# Mutating an antibody Fv against a Rhodobacter B12-binding domain

The target was the B12-binding domain of the uncharacterized 20.5 kDa protein in the bchF-crtJ intergenic region of Rhodobacter capsulatus.

Target (residues unprefixed): GATVLLIVPPGEQHTLGALIVAMELRRRGVSVRIVFAPGLSDLSRLMATTRFDAALITVGSMDRVEICAKLVKTLSSLTKGRMRVAIGGAIVSQRAEALARTGADLVTNDLSLVISEFSLV

Starting Fv (heavy chain H:, light chain L:, each numbered sequentially): VH: QVQLVQSGAEVKKPGSSVKVSCKASGGNFSDSLFSWVRQAPGQGLEYLGEVSLEEGYTNYNKKFKGRVTITADKSTSTAYMELSSLRSEDTAVYYCARGLYGGGPGRSNFSYWGQGTMVTVSS VL: DVVMTQSPLSLPVTLGQPASISCRSSQSLEQEDGIILLNWFQQRPGQSPRRLIYKVSKRSSGVPDRFSGSGSGTDFTLKISRVEAEDVGVYYCMQGTLEPPTFGQGTKLEIK

The two are predicted to dock like this:
Amino acid sequence: GATVLLIVPPGEQHTLGALIVAMELRRRGVSVRIVFAPGLSDLSRLMATTRFDAALITVGSMDRVEICAKLVKTLSSLTKGRMRVAIGGAIVSQRAEALARTGADLVTNDLSLVISEFSLV
Amino acid sequence: QVQLVQSGAEVKKPGSSVKVSCKASGGNFSDSLFSWVRQAPGQGLEYLGEVSLEEGYTNYNKKFKGRVTITADKSTSTAYMELSSLRSEDTAVYYCARGLYGGGPGRSNFSYWGQGTMVTVSS
Amino acid sequence: DVVMTQSPLSLPVTLGQPASISCRSSQSLEQEDGIILLNWFQQRPGQSPRRLIYKVSKRSSGVPDRFSGSGSGTDFTLKISRVEAEDVGVYYCMQGTLEPPTFGQGTKLEIK
């Protein structure tokens, strides 16, 4: 199976949802590395030491569109645009169009779509 | 698995209206846009408009302003496109397409397509 | 509206040979965020369109790596490195950057 980087952005206080997402992905045969509040150096180190097939950013707070945009840009820069990036979480229900403008490849709360669209299993 | 199933073919007279349905199944519907695109026989593709269930947003191609109405029913996961004042040049296959948010604005995505509905307008 | 012009409109190709389809927009598709919403669709005979490429160069799930996209500004290209029998159909580019989304007129690919 594929290896996914699961990112909880800076400022997120509720991590249980991310752990549930990770568990569900692992149940479906996806290897998952979780990172909390990563900075540029954290992401650079991760990209240098592990080959990830995709990243998933999980966000609960409605105020995090700009933080998601920065993360997507950083991941794109570090991978020269090769990595597929998805955004999920509670933010999706009310900010989907704004999140799409970040350059993320997929904005959804449906893990089955993430798996199929990114060919993770 | 996402599937879009459209209503059957229709034959209509000029001046009448047609309403085509598009039922979605196999996934979480709440984060989708439903777009409508038509293809006249032997011609290319033309965008009509789109609707979002959750955000309450619609968008219409100005070329069809006043003649096209696009709606959705969240309880049945069904989108509808109604085209009024039909003319012979409206004869086309009408496709619904589900836009996933991502890769830019959702409407540009056109990730999943229905099977198409042939609408024939003739006297 | 943004006019999308494809070339050629008819493309007969020998099986196993490369194919290249050009798409030109009447105005730049580049936005301030650096995102270019240029997509390619394939419509096989008797079928609904299928998305092949999004954001200029990213392949959709299940699309063979013999398909590639490139371009910037107003000029974009879809390439098929080795044409196979299943590639017969009509190919459309589409821009989603400016309202309304608009399609090219299509390129019919046929095997000689």
């Amino acid at each position: 199976g594929a290896t996914v980087l699961l990112i909880v952005p800076p400022g997120e206080q509720h991590t249980l949802g991310a752990l549930i997402v990770a568990m569900e992905l692992r149940r479906r045969g996806v290897s998952v590395r979780i990172v909390f509040a990563p900075g540029l150096s954290d992401l650079s180190r991760l990209m240098a030491t592990t080959r990830f097939d995709a990243a998933l950013i999980t966000v609960g707070s409605m105020d995090r569109v700009e933080i998601c945009a920065k993360l997507v840009k950083t991941l794109s820069s570090l991978t020269k645009g090769r990595m597929r990036v998805a955004i999920g979480g509670a933010i999706v229900s009310q900010r989907a169009e704004a999140l799409a403008r970040t350059g993320a490849d997929l904005v959804t709360n449906d893990l089955s779509l993430v798996i199929s669209e990114f060919s993770l299993v | 698995q996402v599937q879009l199933v459209q209503s059957g073919a229709e034959v209509k007279k000029p001046g009448s209206s047609v309403k085509v349905s598009c039922k979605a199944s196999g996934g979480n519907f709440s984060d989708s846009l439903f777009s409508w695109v038509r293809q006249a026989p032997g011609q290319g593709l033309e965008y009509l408009g789109e609707v979002s269930l959750e955000e309450g947003y619609t968008n219409y191609n100005k070329k069809f302003k006043g003649r096209v109405t696009i709606t959705a029913d969240k309880s049945t996961s069904t989108a509808y496109m109604e085209l009024s004042s039909l003319r012979s040049e409206d004869t086309a296959v009408y496709y619904c397409a589900r836009g996933l948010y991502g890769g830019g604005p959702g409407r540009s995505n056109f990730s999943y397509w229905g099977q198409g509905t042939m609408v024939t307008v003739s006297s | 509206d943004v006019v999308m012009t494809q070339s050629p409109l008819s493309l007969p190709v020998t099986l196993g040979q490369p194919a290249s389809i050009s798409c030109r927009s009447s105005q730049s598709l580049e936005q301030e965020d650096g995102i270019i919403l240029l997509n390619w669709f394939q419509q096989r005979p008797g079928q609904s369109p299928r998305r092949l490429i999004y954001k200029v160069s990213k392949r959709s799930s299940g699309v063979p790596d013999r398909f590639s996209g490139s371009g910037s500004g107003t000029d974009f290209t879809l390439k098929i490195s080795r044409v196979e029998a299943e590639d017969v159909g009509v190919y459309y580019c589409m821009q989603g950057t400016l309202e309304p989304p608009t399609f090219g007129q299509g390129t019919k690919l046929e095997i000689k």

All structures and binding effects here were predicted by computer, not measured.

## H:G103->W/H:Y112->R

In CDR-H3, H:G103 made a backbone hydrogen bond with A104, while H:Y112 lay against L113 and hydrogen-bonded to E117. The pair was predicted to be harmless but no improvement, so the parent sequence stayed.

The tryptophan kept the backbone bond and added bonds to A100 and D105, whereas the arginine found no lasting partner. Gains and losses may have cancelled.

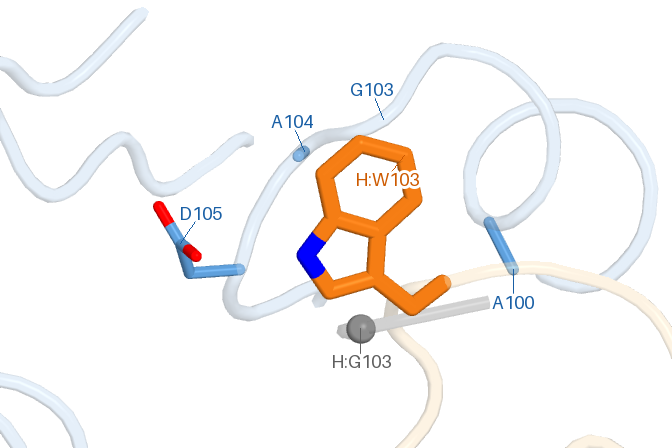
H:G103->W near A100, G103, A104 and D105, with the old residue gray, the new one orange and the target blue. In every panel, a dashed line is a polar contact in that particular model; the text goes by what most predictions agree on, which may be fewer bonds.

## H:G104->Y/L:R59->T

H:G104 in CDR-H3 grazed A100 and A104, and the backbone of L:R59 in CDR-L2 bonded to R84. Computed binding went down sharply.

No reliable complex emerged. The loop may need glycine's flexibility here, though the threonine could also have contributed.

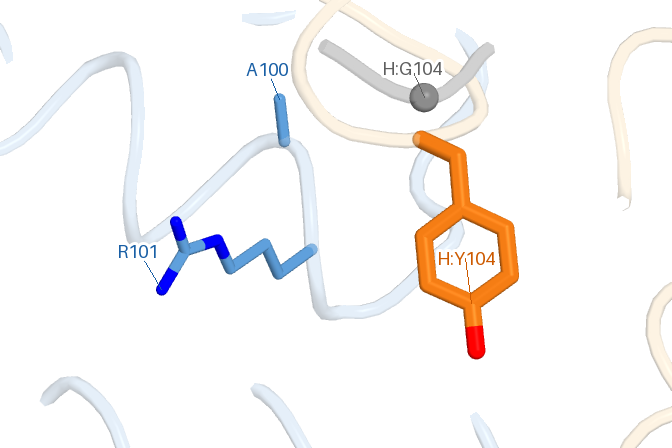
H:G104->Y beside A100 and R101.

## H:G103->L/H:G104->F

This candidate replaced both the glycine bonded to A104 and its lightly touching neighbor. It ranked far worse.

Its binding mode was uncertain. Since H:G103 had already accepted tryptophan, the phenylalanine was the likelier problem.

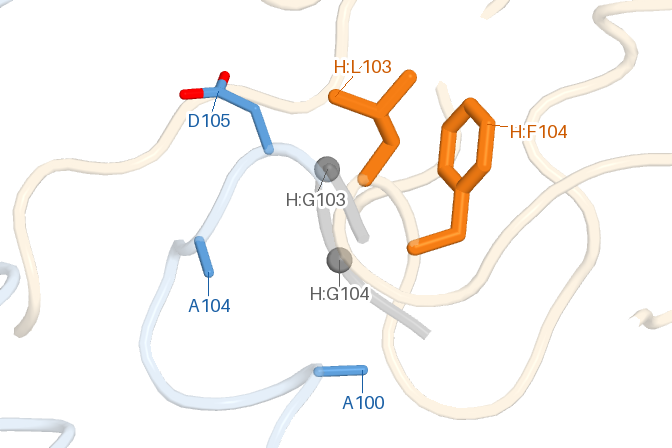
H:G103->L/H:G104->F with A100, A104 and D105.

## H:D31->W/L:R59->Q

H:D31 in CDR-H1 hydrogen-bonded to T108 and the N109 backbone, and L:R59 met R84 through its own backbone. The candidate was predicted to bind more weakly.

Its contacts could not be trusted. Losing a small hydrogen-bond acceptor may have mattered, but neither mutation was tested alone.

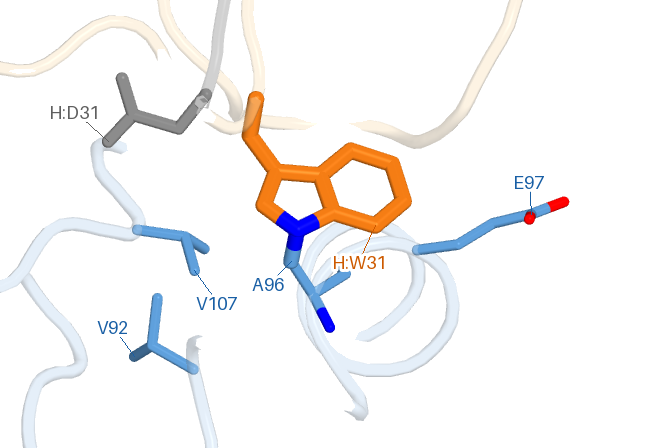
H:D31->W near V92, A96, E97 and V107, with the old binder overlaid on the new pose.

## H:G102->V/H:G104->W

H:G102 in CDR-H3 skimmed A100 and the stretch from A104 to V107, while H:G104 brushed A100 and A104. The mutations were predicted to be very harmful.

The Fv had no dependable placement. Plausibly, branched or bulky side chains kept the loop from approaching the target backbone.

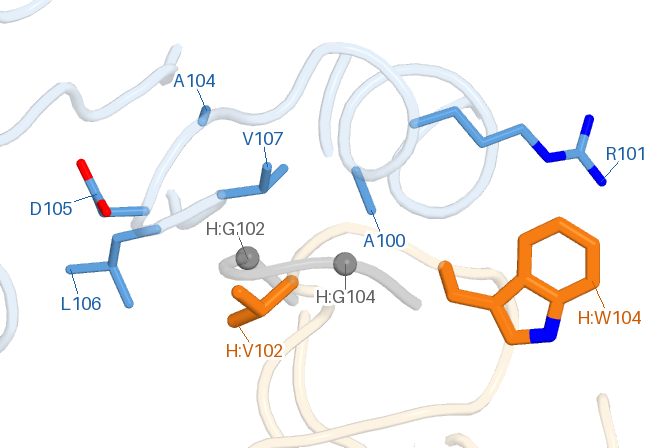
H:G102->V/H:G104->W beside A100, R101 and A104 through V107.

## H:D31->Y/H:P105->Y/H:G106->Y

H:D31 held T108 and N109. In CDR-H3, H:P105 just reached A100 and R101, and H:G106 had no stable contact. The candidate ranked about the same and was not kept.

H:Y31 shifted to V92 and S93, H:Y105 bonded to E97 and leaned on R101, and H:Y106 stayed unengaged. These helix contacts may have only offset the lost aspartate bonds.

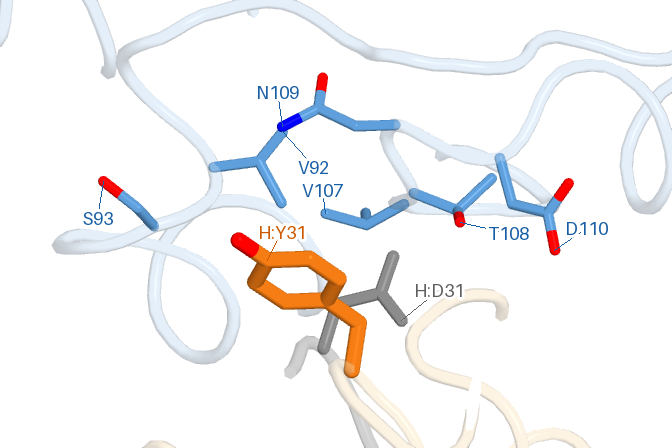
H:D31->Y with V92, S93 and V107 through D110.

## H:N28->Q/H:G102->W

H:N28 in CDR-H1 rested on D110 and bonded to it through the main chain. H:G102 lay lightly along A104 to V107. Predicted binding was much weaker.

No credible arrangement was found. Glutamine could in principle keep a main-chain bond, so crowding by tryptophan seemed more likely.

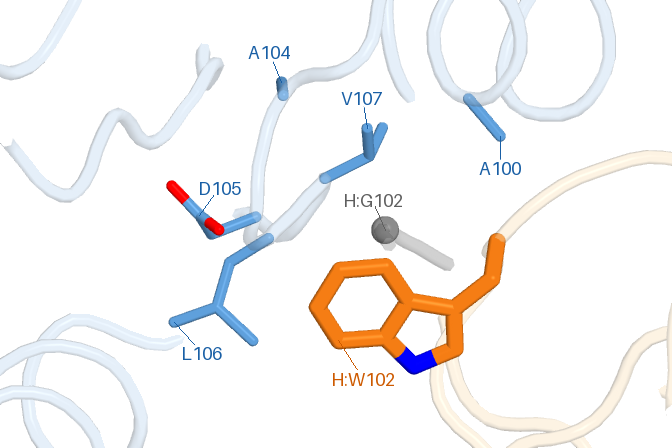
H:G102->W near A100 and A104 through V107.

## H:L100->K/H:Y101->I

In CDR-H3, H:L100 sat against L106, L113 and E117. H:Y101 covered A96, E97, A100 and V107 and paired with the V107 backbone. Computed binding fell steeply.

The geometry was unresolved. A charge beside two target leucines and the loss of a broad aromatic ring could each have been costly.

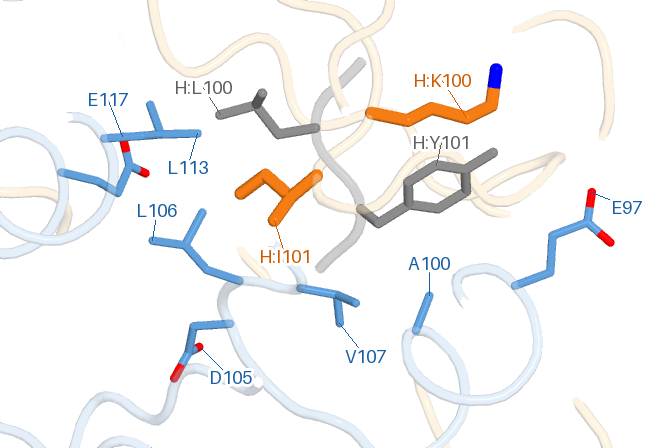
H:L100->K/H:Y101->I among E97, A100, L106, V107, L113 and E117.

## H:D31->E/H:E55->Y

H:D31 bonded to T108 and N109, while H:E55 in CDR-H2 only skirted S93 through E97. This pair ranked far worse, leaving the starting Fv as the parent sequence.

There was no trustworthy structure to explain why, although glutamate to tyrosine was the larger chemical change.

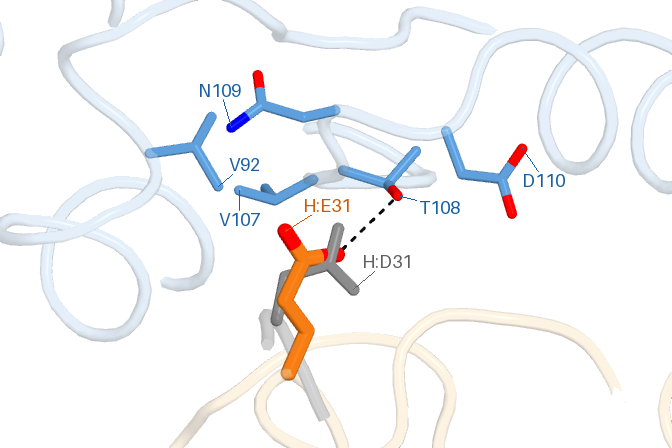
H:D31->E beside V92 and V107 through D110.

## H:L100->F/H:G102->S

H:L100 contacted L106, L113 and E117, and H:G102 grazed the strand at L106 and V107. Changing both was predicted to be harmful.

The complex was too uncertain to reveal a cause or to separate the two mutations.

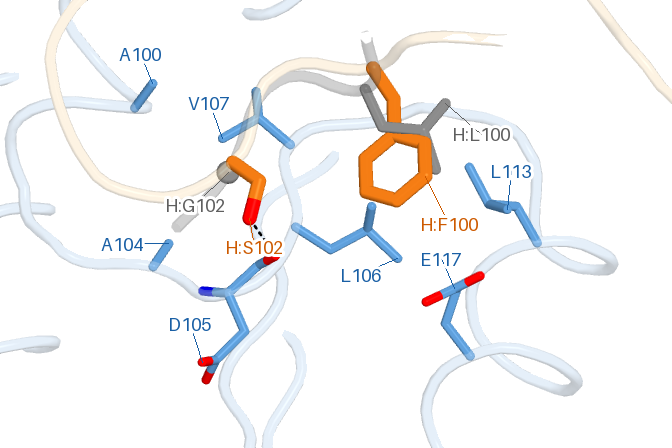
H:L100->F/H:G102->S with A100, A104 through V107, L113 and E117.

## H:D31->E/H:L100->W

This candidate lengthened the acid bonded to T108 and N109 and enlarged the residue touching L106, L113 and E117. It ranked better and became the parent sequence.

H:E31 kept the aspartate's hydrogen bonds, and H:W100 lay on L106 and L113, where its indole may have suited the nonpolar surface. The result also pointed to H:E55->Y as the likelier culprit in the earlier pairing with H:D31->E.

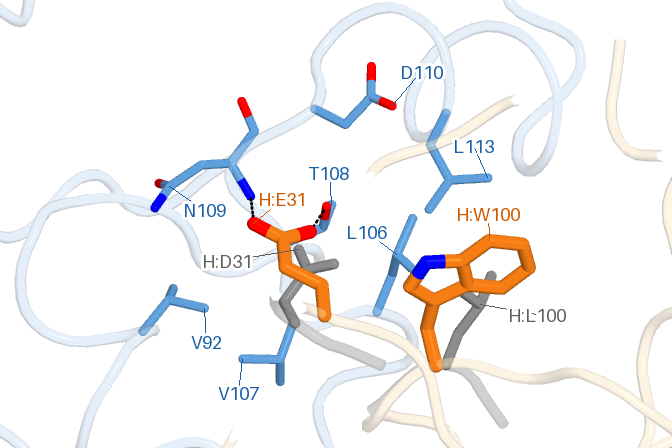
H:D31->E/H:L100->W near V92, L106 through D110 and L113.

## H:W100->G/H:G102->S/L:K58->R

H:W100 covered L106 and L113, H:G102 skimmed the strand, and L:K58 in CDR-L2 formed a salt bridge with D105. Computed binding went up slightly, and all three mutations were carried forward.

L:R58 kept the bridge and added bonds to the G81 and M83 backbones, despite the like charge of nearby R84. H:G100 and H:S102 made only glancing contact, H:V2 reached L113, and H:E31 traded its earlier bonds for a main-chain bond to T108. Arginine's extra donors may have helped offset the lost indole. Evidently bulk at H:100 was dispensable, and serine could fit at H:102 in this setting.

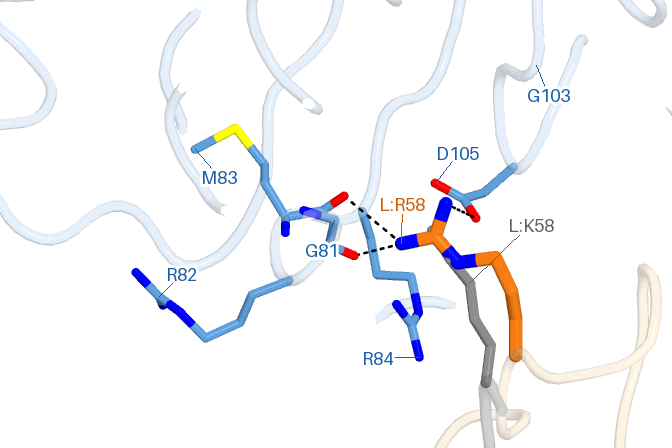
L:K58->R with G81 through R84, G103 and D105.

## H:N28->L/L:K55->H

H:N28 still bonded to D110 through its backbone, and L:K55 in CDR-L2 now bonded to the A104 backbone. The candidate was predicted to bind far more tightly and became the parent sequence.

H:L28 kept the D110 bond, while L:H55 only brushed G103 and A104. In CDR-L1, L:D33 and L:I35 gained contacts with R101. Removing the long lysine may have let that loop settle closer, but the mutated residues' own contacts did not explain the gain, and neither could be credited alone.

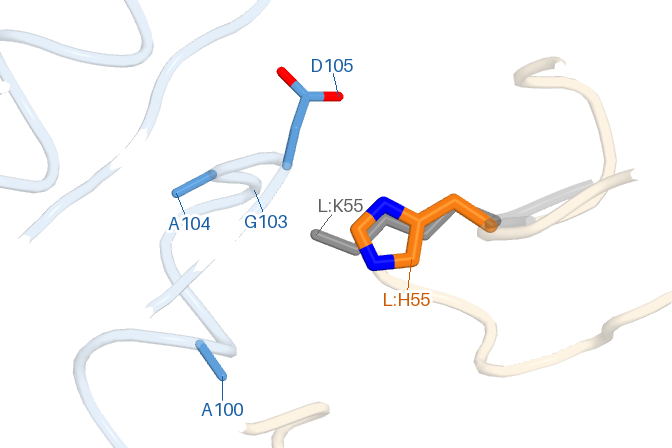
L:K55->H beside A100, G103, A104 and D105.

## H:G99->L/H:Y101->W/L:H55->T

H:G99 in CDR-H3 just reached L113, and L:H55 grazed G103 and A104. H:Y101 sat against V92, A96 and V107, retaining its backbone pairing. The trio was predicted to be strongly harmful and was dropped.

No convincing complex formed. Added bulk in CDR-H3 may have disrupted the pairing with V107.

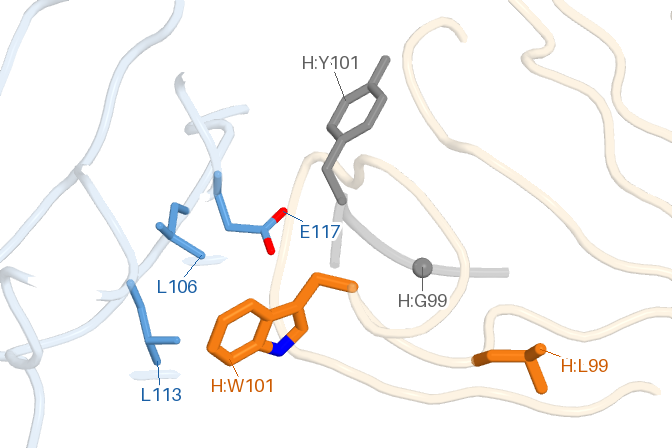
H:G99->L/H:Y101->W near L106, L113 and E117, with the old binder overlaid on the new pose.

## H:E54->W/L:I35->Q

H:E54 in CDR-H2 touched S93 and hydrogen-bonded to N109. L:I35 rested on R101 and G103, its backbone bonded to R101. The candidate ranked far worse and was discarded.

H:W54 touched S93 and N109 without the hydrogen bond. L:Q35 bonded to the A100 backbone but lost G103 and the R101 bond, and L:D33 no longer lay against R101. New contacts, including a bond from L:Q31 to R101, apparently did not compensate.

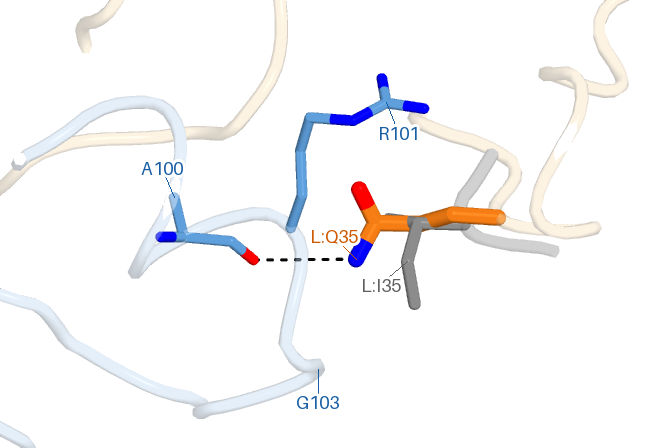
L:I35->Q with A100, R101 and G103.

## The final design and what the target favors

The best design carried H:N28->L/H:D31->E/H:L100->G/H:G102->S/L:K55->H/L:K58->R. It ranked far better than the start, with a confidently predicted interface.

Final sequence: VH: QVQLVQSGAEVKKPGSSVKVSCKASGGLFSESLFSWVRQAPGQGLEYLGEVSLEEGYTNYNKKFKGRVTITADKSTSTAYMELSSLRSEDTAVYYCARGGYSGGPGRSNFSYWGQGTMVTVSS VL: DVVMTQSPLSLPVTLGQPASISCRSSQSLEQEDGIILLNWFQQRPGQSPRRLIYHVSRRSSGVPDRFSGSGSGTDFTLKISRVEAEDVGVYYCMQGTLEPPTFGQGTKLEIK

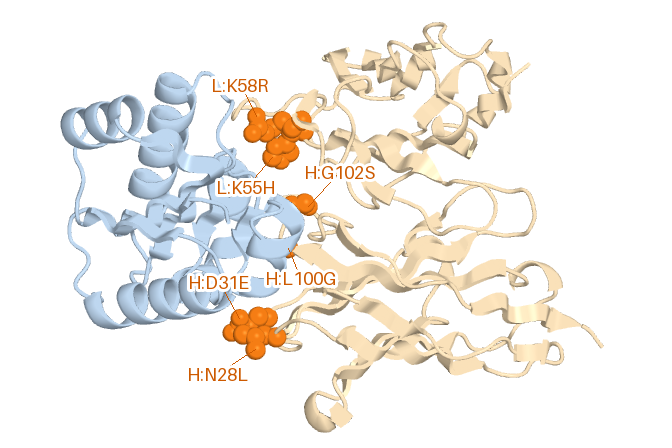
The final complex, with the target pale blue, the binder pale orange and side chains that differ from the start as orange spheres.

The predictions favored a tyrosine at H:101, paired with the V107 backbone and lying against V92 and A96, with H:V2 and H:Y112 covering L113. Around these they favored complementary charges: H:R98 with D110, H:R107 with E97, L:R51 with E117, L:R58 with D105, and L:D33 with R101. The best design also kept a hydrogen-bonding glutamate at H:54 for N109 and a nonpolar L:I35 against R101 and G103.

In CDR-H3, the predictions favored glycine or serine at H:102 and glycine at H:104, while H:100 and H:103 accepted very different sizes depending on the accompanying mutations. They argued against bulk at H:102 or H:104 and against replacing H:Y101, though each of these was tested only alongside other mutations.